Side-chain substitutions in a minibinder against a dTTP/UTP pyrophosphatase

The target was a dTTP/UTP pyrophosphatase from Staphylococcaceae. The site was a largely helical surface with many acidic side chains and a hydrophobic patch, and the binder was a 68-residue miniprotein. All structures and changes in binding were computed, not measured.

Target sequence: MKLILGSQSPRRRTLLSQAGLDYEIQIPDADEKQITSSDPETKVIETARLKSSVLKIDDDAVLLTCDTVVSHNNVIYEKPDTVDDARQMIRTLSGSTHEVYSGVILKSRDFEEIIMDRTEVTFFELSDEEIEAYIHTDEPYDKAGGYGIQSFGAVFVKEIKGDYNTVMGLPLSKVYRALKKYNL

Starting binder sequence: QELELTDYQRRTAEAFAALFKFFRDEFESEEEFLEKSFESYARFFRREGYSEEEAEALGRRLLKELLQ

In silico complex, binder last:
């Protein structure tokens, strides 16, 4: 069987390659605005399923689609549109614990498997100057919650309870073990 | 005449420097590091109300300091 990654995310490609997996890429053309759930687990699973539904599955393939959100105090945080949005997001996350959800759909002709992971991330209390410098980099604007854990945003993180790779955008260890069942 | 920074602007420039120095090796090249650092400084100063010419001059000054 072959693995198809149904994602544009460079971080997800990096993670799969890191695990020694061979894959082909297909980019889903899905209208994610259709997914309106305010529950973060439901939102990532339904979004990943929507992405899966718009891609063709070959007879001998496993299709992997994924979605990731940040949740804090029952609010889902998406990508900031402006510097002011980014400032508000980071200020809200400062000195507190938020959650990162990644939902994965593994789909073939014969099955669908759901993988979900929730990871807690705690930030240090951040100074106004730290926040201001960060939001004027390019990093916030393509990431849910307005931060990335791998680069500049790494210095905000005090503690992670869960899976670092979930925060990057893919629960790699769970995905790897699930793929073994399909000889991948 | 040298442009003066407020205390807030000075502390923010120091926060920029800390981030860029710490992550210097994460850039694909020295050129990218210099370009992204300059752009971030200049963007900040434009939002602080400096003219384009002033913001670029401050960005170049702070980039020079970063490299020391």
């Amino acid at each position: 069987m072959k693995l198809i990654l149904g994602s544009q995310s460079p971080r997800r490609r990096t993670l799969l390659s890191q695990a020694g997996l061979d894959y082909e890429i297909q980019i889903p053309d899905a209208d994610e605005k259709q997914i309106t759930s305010s529950d973060p687990e439901t939102k990532v699973i339904e979004t990943a399923r929507l992405k899966s539904s718009v891609l063709k599955i070959d007879d001998d393939a496993v299709l992997l689609t994924c979605d990731t959100v940040v949740s804090h105090n029952n609010v889902i945080y998406e990508k900031p549109d402006t510097v002011d949005d980014a400032r508000q997001m980071i200020r809200t996350l400062s000195g507190s614990t938020h959650e990162v959800y990644s939902g994965v759909i593994l789909k073939s002709r014969d099955f669908e498997e759901i993988i979900m992971d929730r990871t807690e991330v705690t930030f240090f209390e951040l100074s106004d100057e730290e926040i201001e410098a960060y939001i004027h980099t390019d990093e916030p604007y393509d990431k849910a919650g307005g931060y990335g854990i791998q680069s500049f945003g790494a210095v905000f993180v005090k503690e992670i309870k869960g899976d670092y790779n979930t925060v990057m955008g893919l629960p790699l260890s769970k995905v790897y073990r699930a793929l073994k069942k399909y000889n991948l | 005449q040298e442009l003066e920074l407020t205390d807030y602007q000075r502390r923010t420039a120091e926060a920029f420097a800390a981030l860029f120095k710490f992550f210097r090796d994460e850039f694909e090249s020295e050129e990218e590091f210099l370009e992204k650092s300059f752009e971030s400084y200049a963007r900040f100063f434009r939002r602080e109300g400096y003219s384009e010419e002033e913001a670029e001059a401050l960005g170049r000054r702070l980039l020079k300091e970063l490299l020391q």

The binder's first helix ran from target Glu129, Glu132 and Ala133 to the patch at Phe152 and Val155. Its second helix faced target His136, Asp138 and Asp84. Each round altered the running best, initially the starting binder, and was compared with it.

In round 1, introducing Thr12Asn was predicted to lower binding sharply. The threonine, on the first helix, had packed against target Glu132 and Ala133, whereas the variant could not be placed reliably. Asparagine is more polar and lacks a methyl group, which may have suited this close contact poorly.

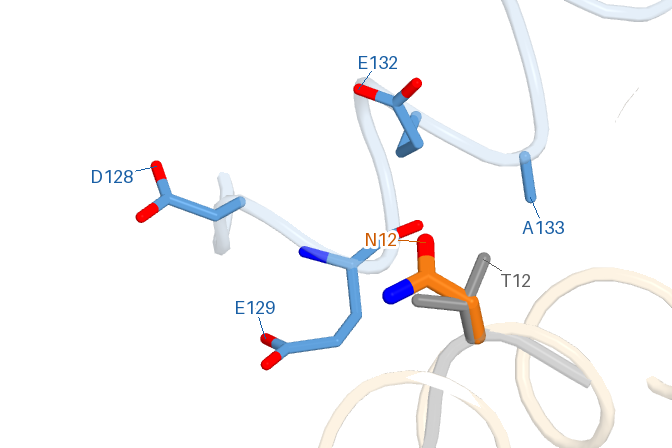
Thr12Asn overlaid on the earlier design's pose near target Glu129, Glu132 and Ala133, with the old side chain gray, the new one orange and target residues blue. These views use one predicted model apiece and draw its polar contacts as dashes; the description keeps to bonds found in a majority of the models.

As a result of Phe16Ile in round 2, predicted affinity rose, and the variant became the running best. Phenylalanine had touched target Ala133 and His136, while isoleucine touched only Ala133. Binder Phe20 gained a contact with target Thr137, and binder Thr12 and Leu19 lost theirs with Ala133. The smaller side chain may have let the first helix settle more comfortably.

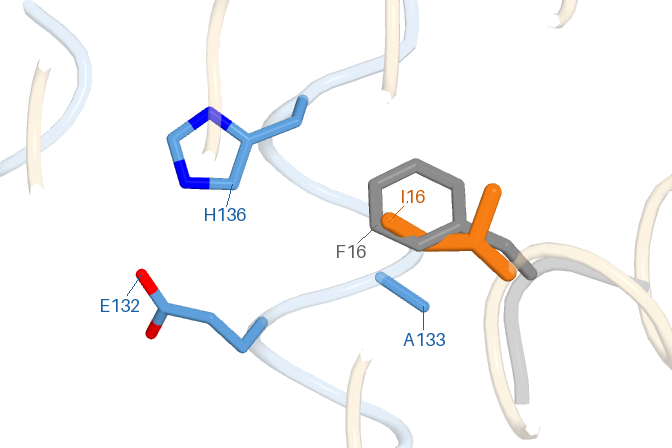
Phe16Ile with target Glu132, Ala133 and His136.

In round 3, Arg11Asn rendered the modelled binder less sticky toward the target and was discarded. Asparagine still lay against target Glu129, but arginine's salt bridge to it was gone. This first-helix position apparently benefited from a long, positive side chain.

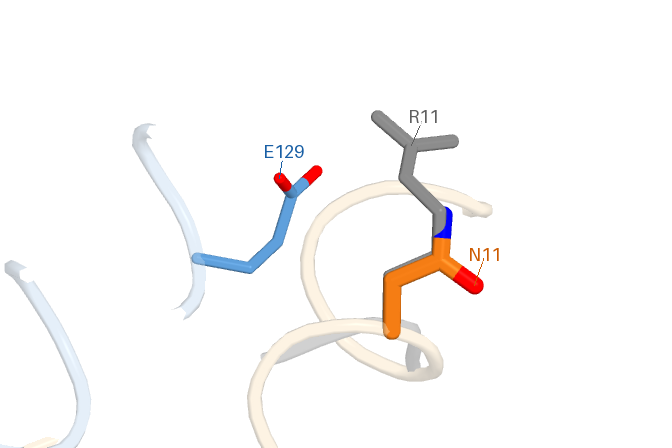
Arg11Asn with target Glu129.

Where Thr12Val was made in round 4, predicted affinity climbed steeply, giving a new running best. Threonine had by then only grazed target Glu129, Glu132 and Ala133, whereas valine packed against both glutamates. Exchanging a hydroxyl for a methyl preserves the branched shape, and probably gave a better partner for the nonpolar stems of the glutamates.

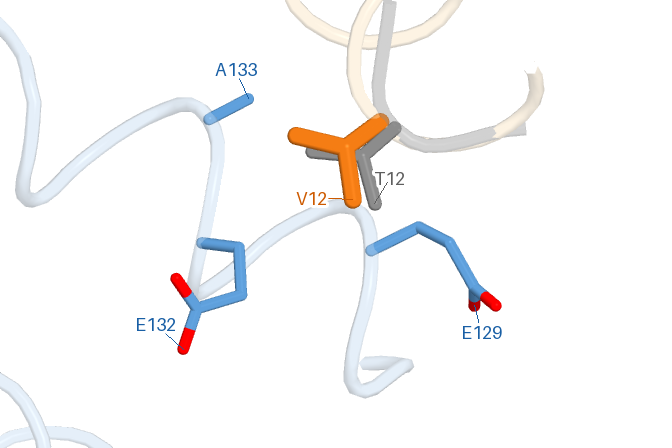
Thr12Val with target Glu129, Glu132 and Ala133.

In round 5, introducing Ala15Met, Ile16Val, Phe27Met and Arg43Val together was predicted to weaken binding greatly, and the set was dropped. Met15 reached target Glu130 as well as Glu129, while Val16 and Met27 retained their respective target partners, Ala133 and Phe152. On the second helix, Val43 rested on target His136 but lacked arginine's hydrogen bond to that backbone and its salt bridge to Asp138. Binder Arg11 also stopped packing against target Glu129. No single substitution could be blamed.

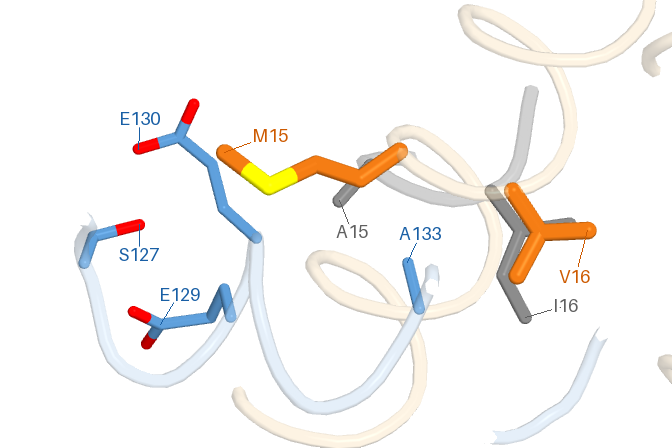
Ala15Met and Ile16Val with target Glu129, Glu130 and Ala133.

As a result of Glu26Gln in round 6, predicted affinity was neither gained nor lost, and the running best stood. The glutamate, at the end of the first helix, had made no persistent target contact. Glutamine formed a hydrogen bond to target Ser151, perhaps worth little because water competes for such bonds at an interface edge.

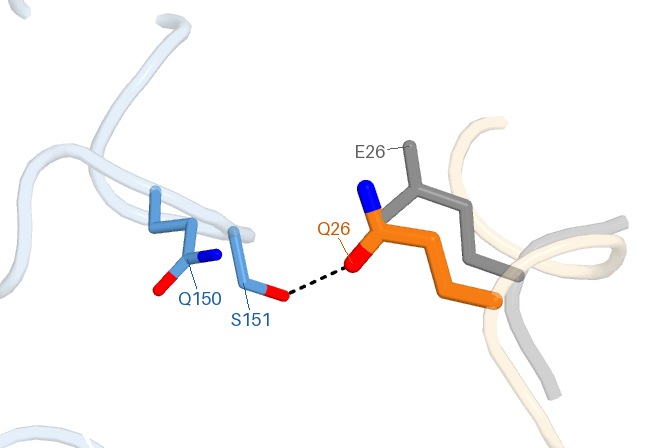
Glu26Gln with target Gln150 and Ser151.

In round 7, Arg47Phe left the modelled binder about as sticky as before and was not retained. Both side chains packed from the second helix onto target Val83 and His136. Phenylalanine gave up a salt bridge to target Asp84 but also removed a positive charge near target Arg87, and these effects may have cancelled.

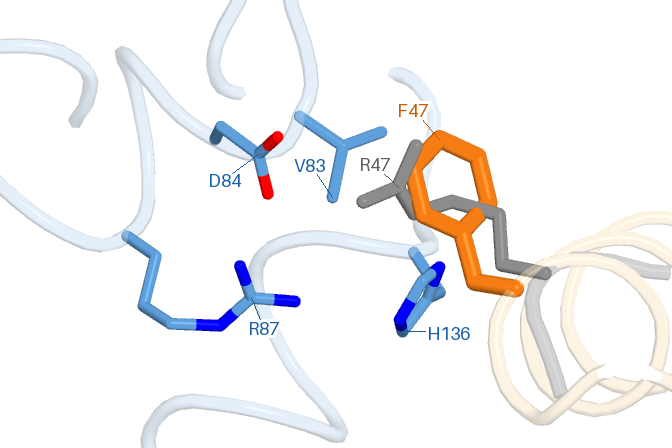
Arg47Phe with target Val83, Asp84, Arg87 and His136.

Where Ser40Phe, Arg43Tyr, Phe44Ala and Arg47Tyr were combined in round 8, predicted affinity fell steeply, and none was kept. No dependable bound structure emerged. The original residues had all contacted target His136, and the arginines had paired with target Asp138 and Asp84. New rings may have crowded this face while Ala44 left a gap, but the effects could not be separated.

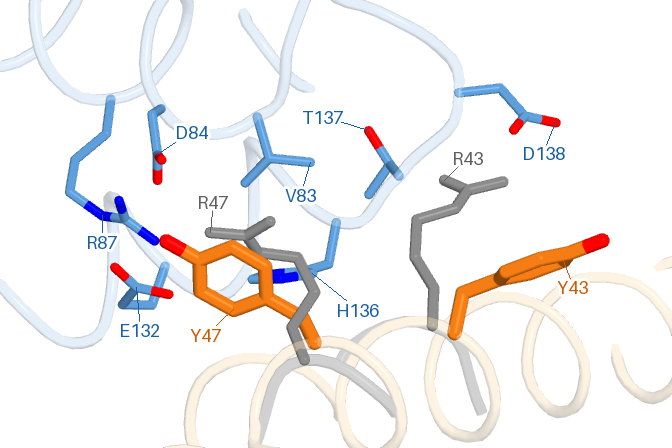
Arg47Tyr and Arg43Tyr overlaid on the earlier design's pose near target Asp84, His136 and Asp138.

In round 9, introducing Ala15Val, Glu26Gln, Phe33Tyr and Ser40Thr was predicted to raise binding, and all four entered the running best. Val15 extended alanine's contact with target Glu129 to Glu130 and Ala133. Gln26 formed hydrogen bonds to target Ser151 and the Gln150 backbone. Thr40 traded serine's hydrogen bond to the target His136 backbone for packing on His136 and Thr137, while position 33 made no lasting target contact before or after. Fuller packing by the small branched residues was a plausible explanation, although neither was tested alone.

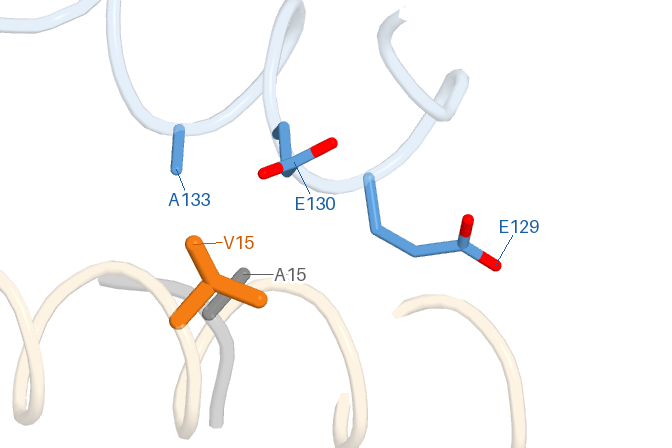
Ala15Val with target Glu129, Glu130 and Ala133.

As a result of the reversion Gln26Glu in round 10, predicted affinity scarcely moved, and Gln26 stayed. Glutamate lost the hydrogen bonds to target Gln150 and Ser151 and only brushed the serine. In agreement with round 6, these bonds appeared to contribute little.

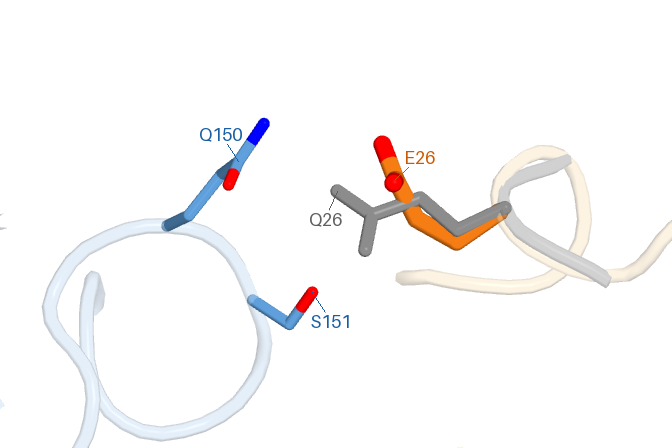
Gln26Glu with target Gln150 and Ser151.

In round 11, Arg43Gln rendered the modelled binder no more or less sticky and was not adopted. Glutamine kept the packing on target His136 but lost the backbone hydrogen bond and the salt bridge to target Asp138. Binder Glu39 also no longer sat close to Asp138, and relief of that repulsion may have offset the loss.

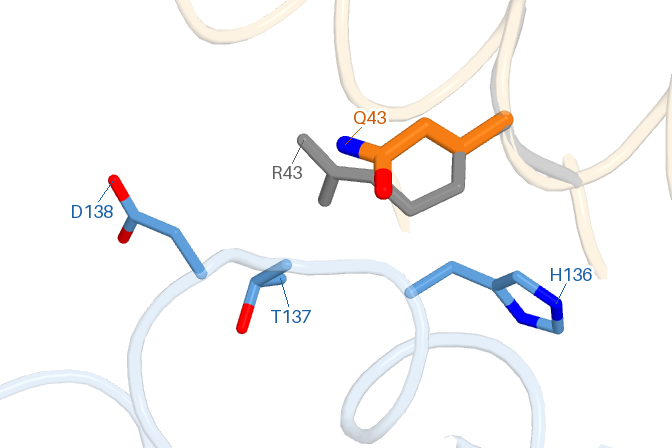
Arg43Gln with target His136, Thr137 and Asp138.

Where Arg47Ser was made in round 12, predicted affinity was preserved, and the running best was unchanged. A hydrogen bond to target His136 replaced arginine's packing and its mixed charge interactions with target Asp84 and Arg87. Since phenylalanine had also been tolerated, neither size nor charge seemed critical here.

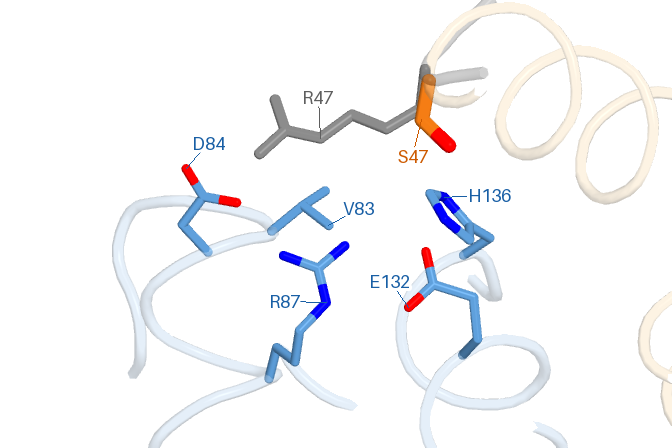
Arg47Ser with target Val83, Asp84, Arg87 and His136.

In round 13, introducing Ile16Val was predicted to leave binding intact, and isoleucine was retained. Both residues packed on target Ala133, suggesting that a compact branched side chain sufficed. This substitution alone was therefore unlikely to explain the decline in round 5.

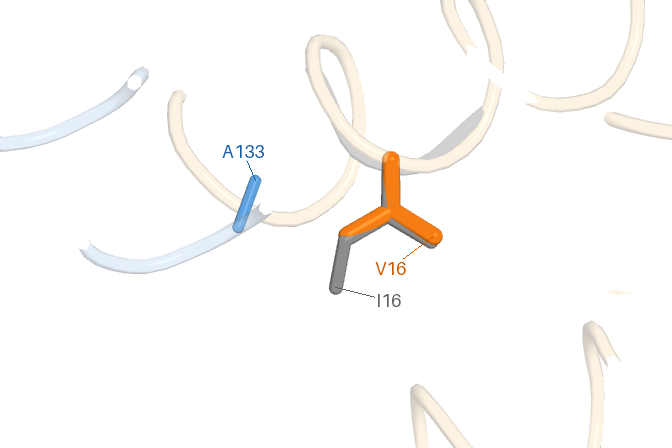
Ile16Val with target Ala133.

As a result of Arg43Lys in round 14, predicted affinity held level, and arginine stayed. Lysine maintained the packing on target His136 and the salt bridge to Asp138, without the hydrogen bond to the His136 backbone. As with glutamine, that bond appeared dispensable.

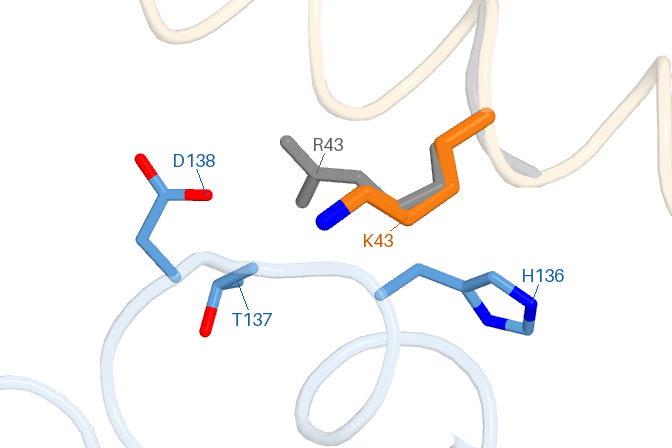
Arg43Lys with target His136, Thr137 and Asp138.

In round 15, Val12His rendered the modelled binder far less sticky and was rejected. Valine had nestled among target Glu129, Glu132 and Ala133, but the histidine variant had no well-defined placement. Its ring was probably too large and polar, consistent with a preference for valine over both threonine and asparagine.

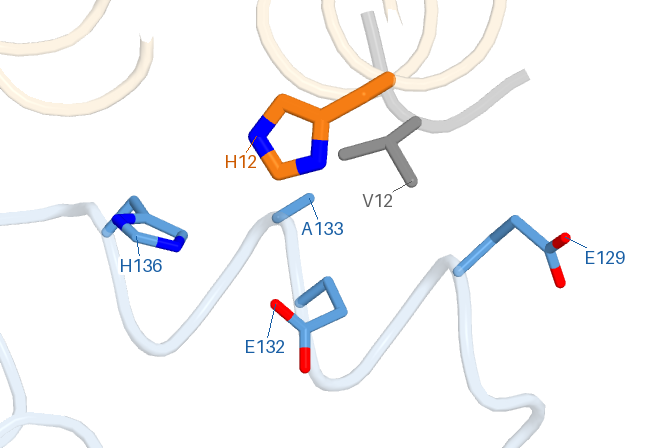
Val12His with target Glu129, Glu132, Ala133 and His136.

Where Val15Ile was made in round 16, predicted affinity was essentially unchanged, and valine was kept. Isoleucine covered the same target residues, Glu129, Glu130 and Ala133, so its extra carbon seemed to fit without adding much.

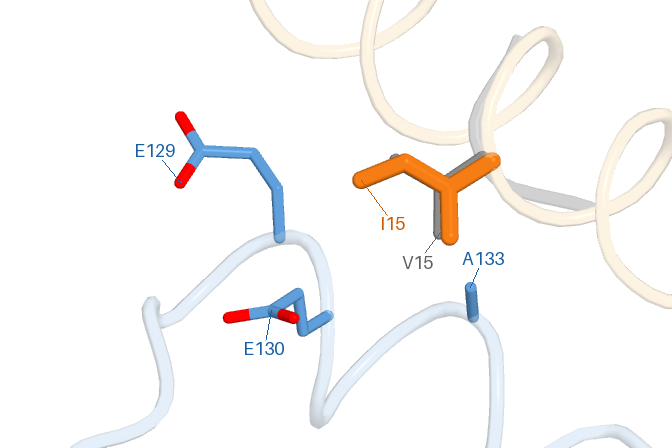
Val15Ile with target Glu129, Glu130 and Ala133.

In round 17, introducing Phe27Tyr was predicted to leave binding about the same, and it was not carried forward. This loop residue went from packing on target Phe152 to skimming it, and binder Gln26 lost its hydrogen bond to the target Gln150 backbone. Binder Leu19, Phe20 and Phe23 still covered Phe152, perhaps making the looser contact unimportant.

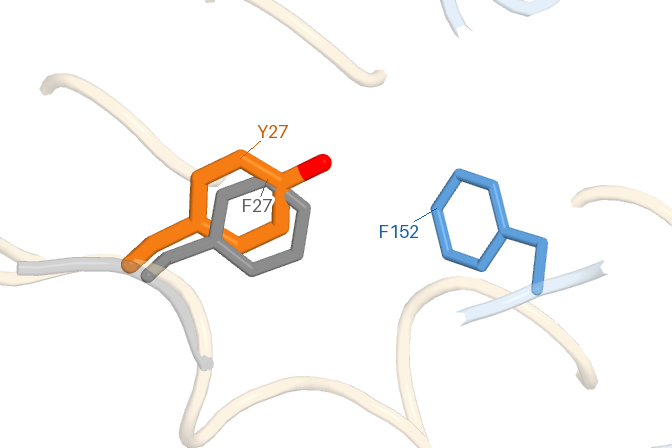
Phe27Tyr with target Phe152.

The best design overall came from round 9 and carried Thr12Val, Ala15Val, Phe16Ile, Glu26Gln, Phe33Tyr and Ser40Thr. It was predicted to bind far better than the starting binder, and its interface was modelled with confidence.

Final binder sequence: QELELTDYQRRVAEVIAALFKFFRDQFESEEEYLEKSFETYARFFRREGYSEEEAEALGRRLLKELLQ

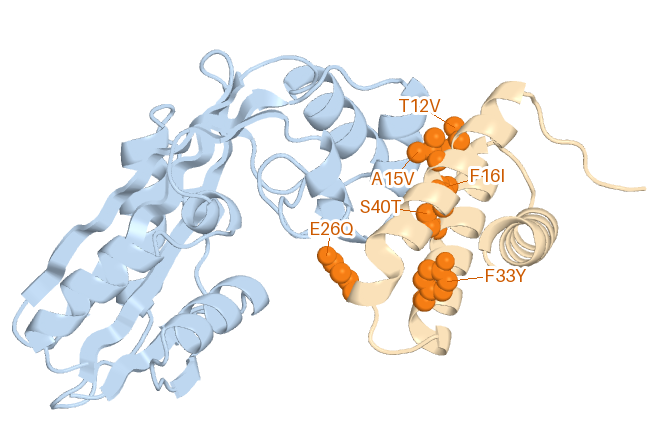
The final complex, with the target pale blue, the binder pale orange and side chains that differ from the start as orange spheres.

Overall, the predictions favored compact, branched, nonpolar side chains against the target helix bearing Glu129, Glu132 and Ala133. Binder position 12 was the most sensitive single site, preferring valine and strongly disfavoring asparagine and histidine. Position 16 did better with isoleucine or valine than with phenylalanine, and position 15 accepted valine or isoleucine equally. Arginine was favored at position 11, where it paired with target Glu129. Binder Leu19, Phe20 and Phe23 supplied hydrophobic cover for target Phe152, although they were never varied.

The predictions were more permissive at binder positions 26, 27, 43 and 47, where individual polar bonds or contacts could be given up at little cost. They favored keeping the second helix packed on target His136, as with binder Thr40 and Phe44, and argued against rebuilding that face with several new aromatic rings while removing Phe44.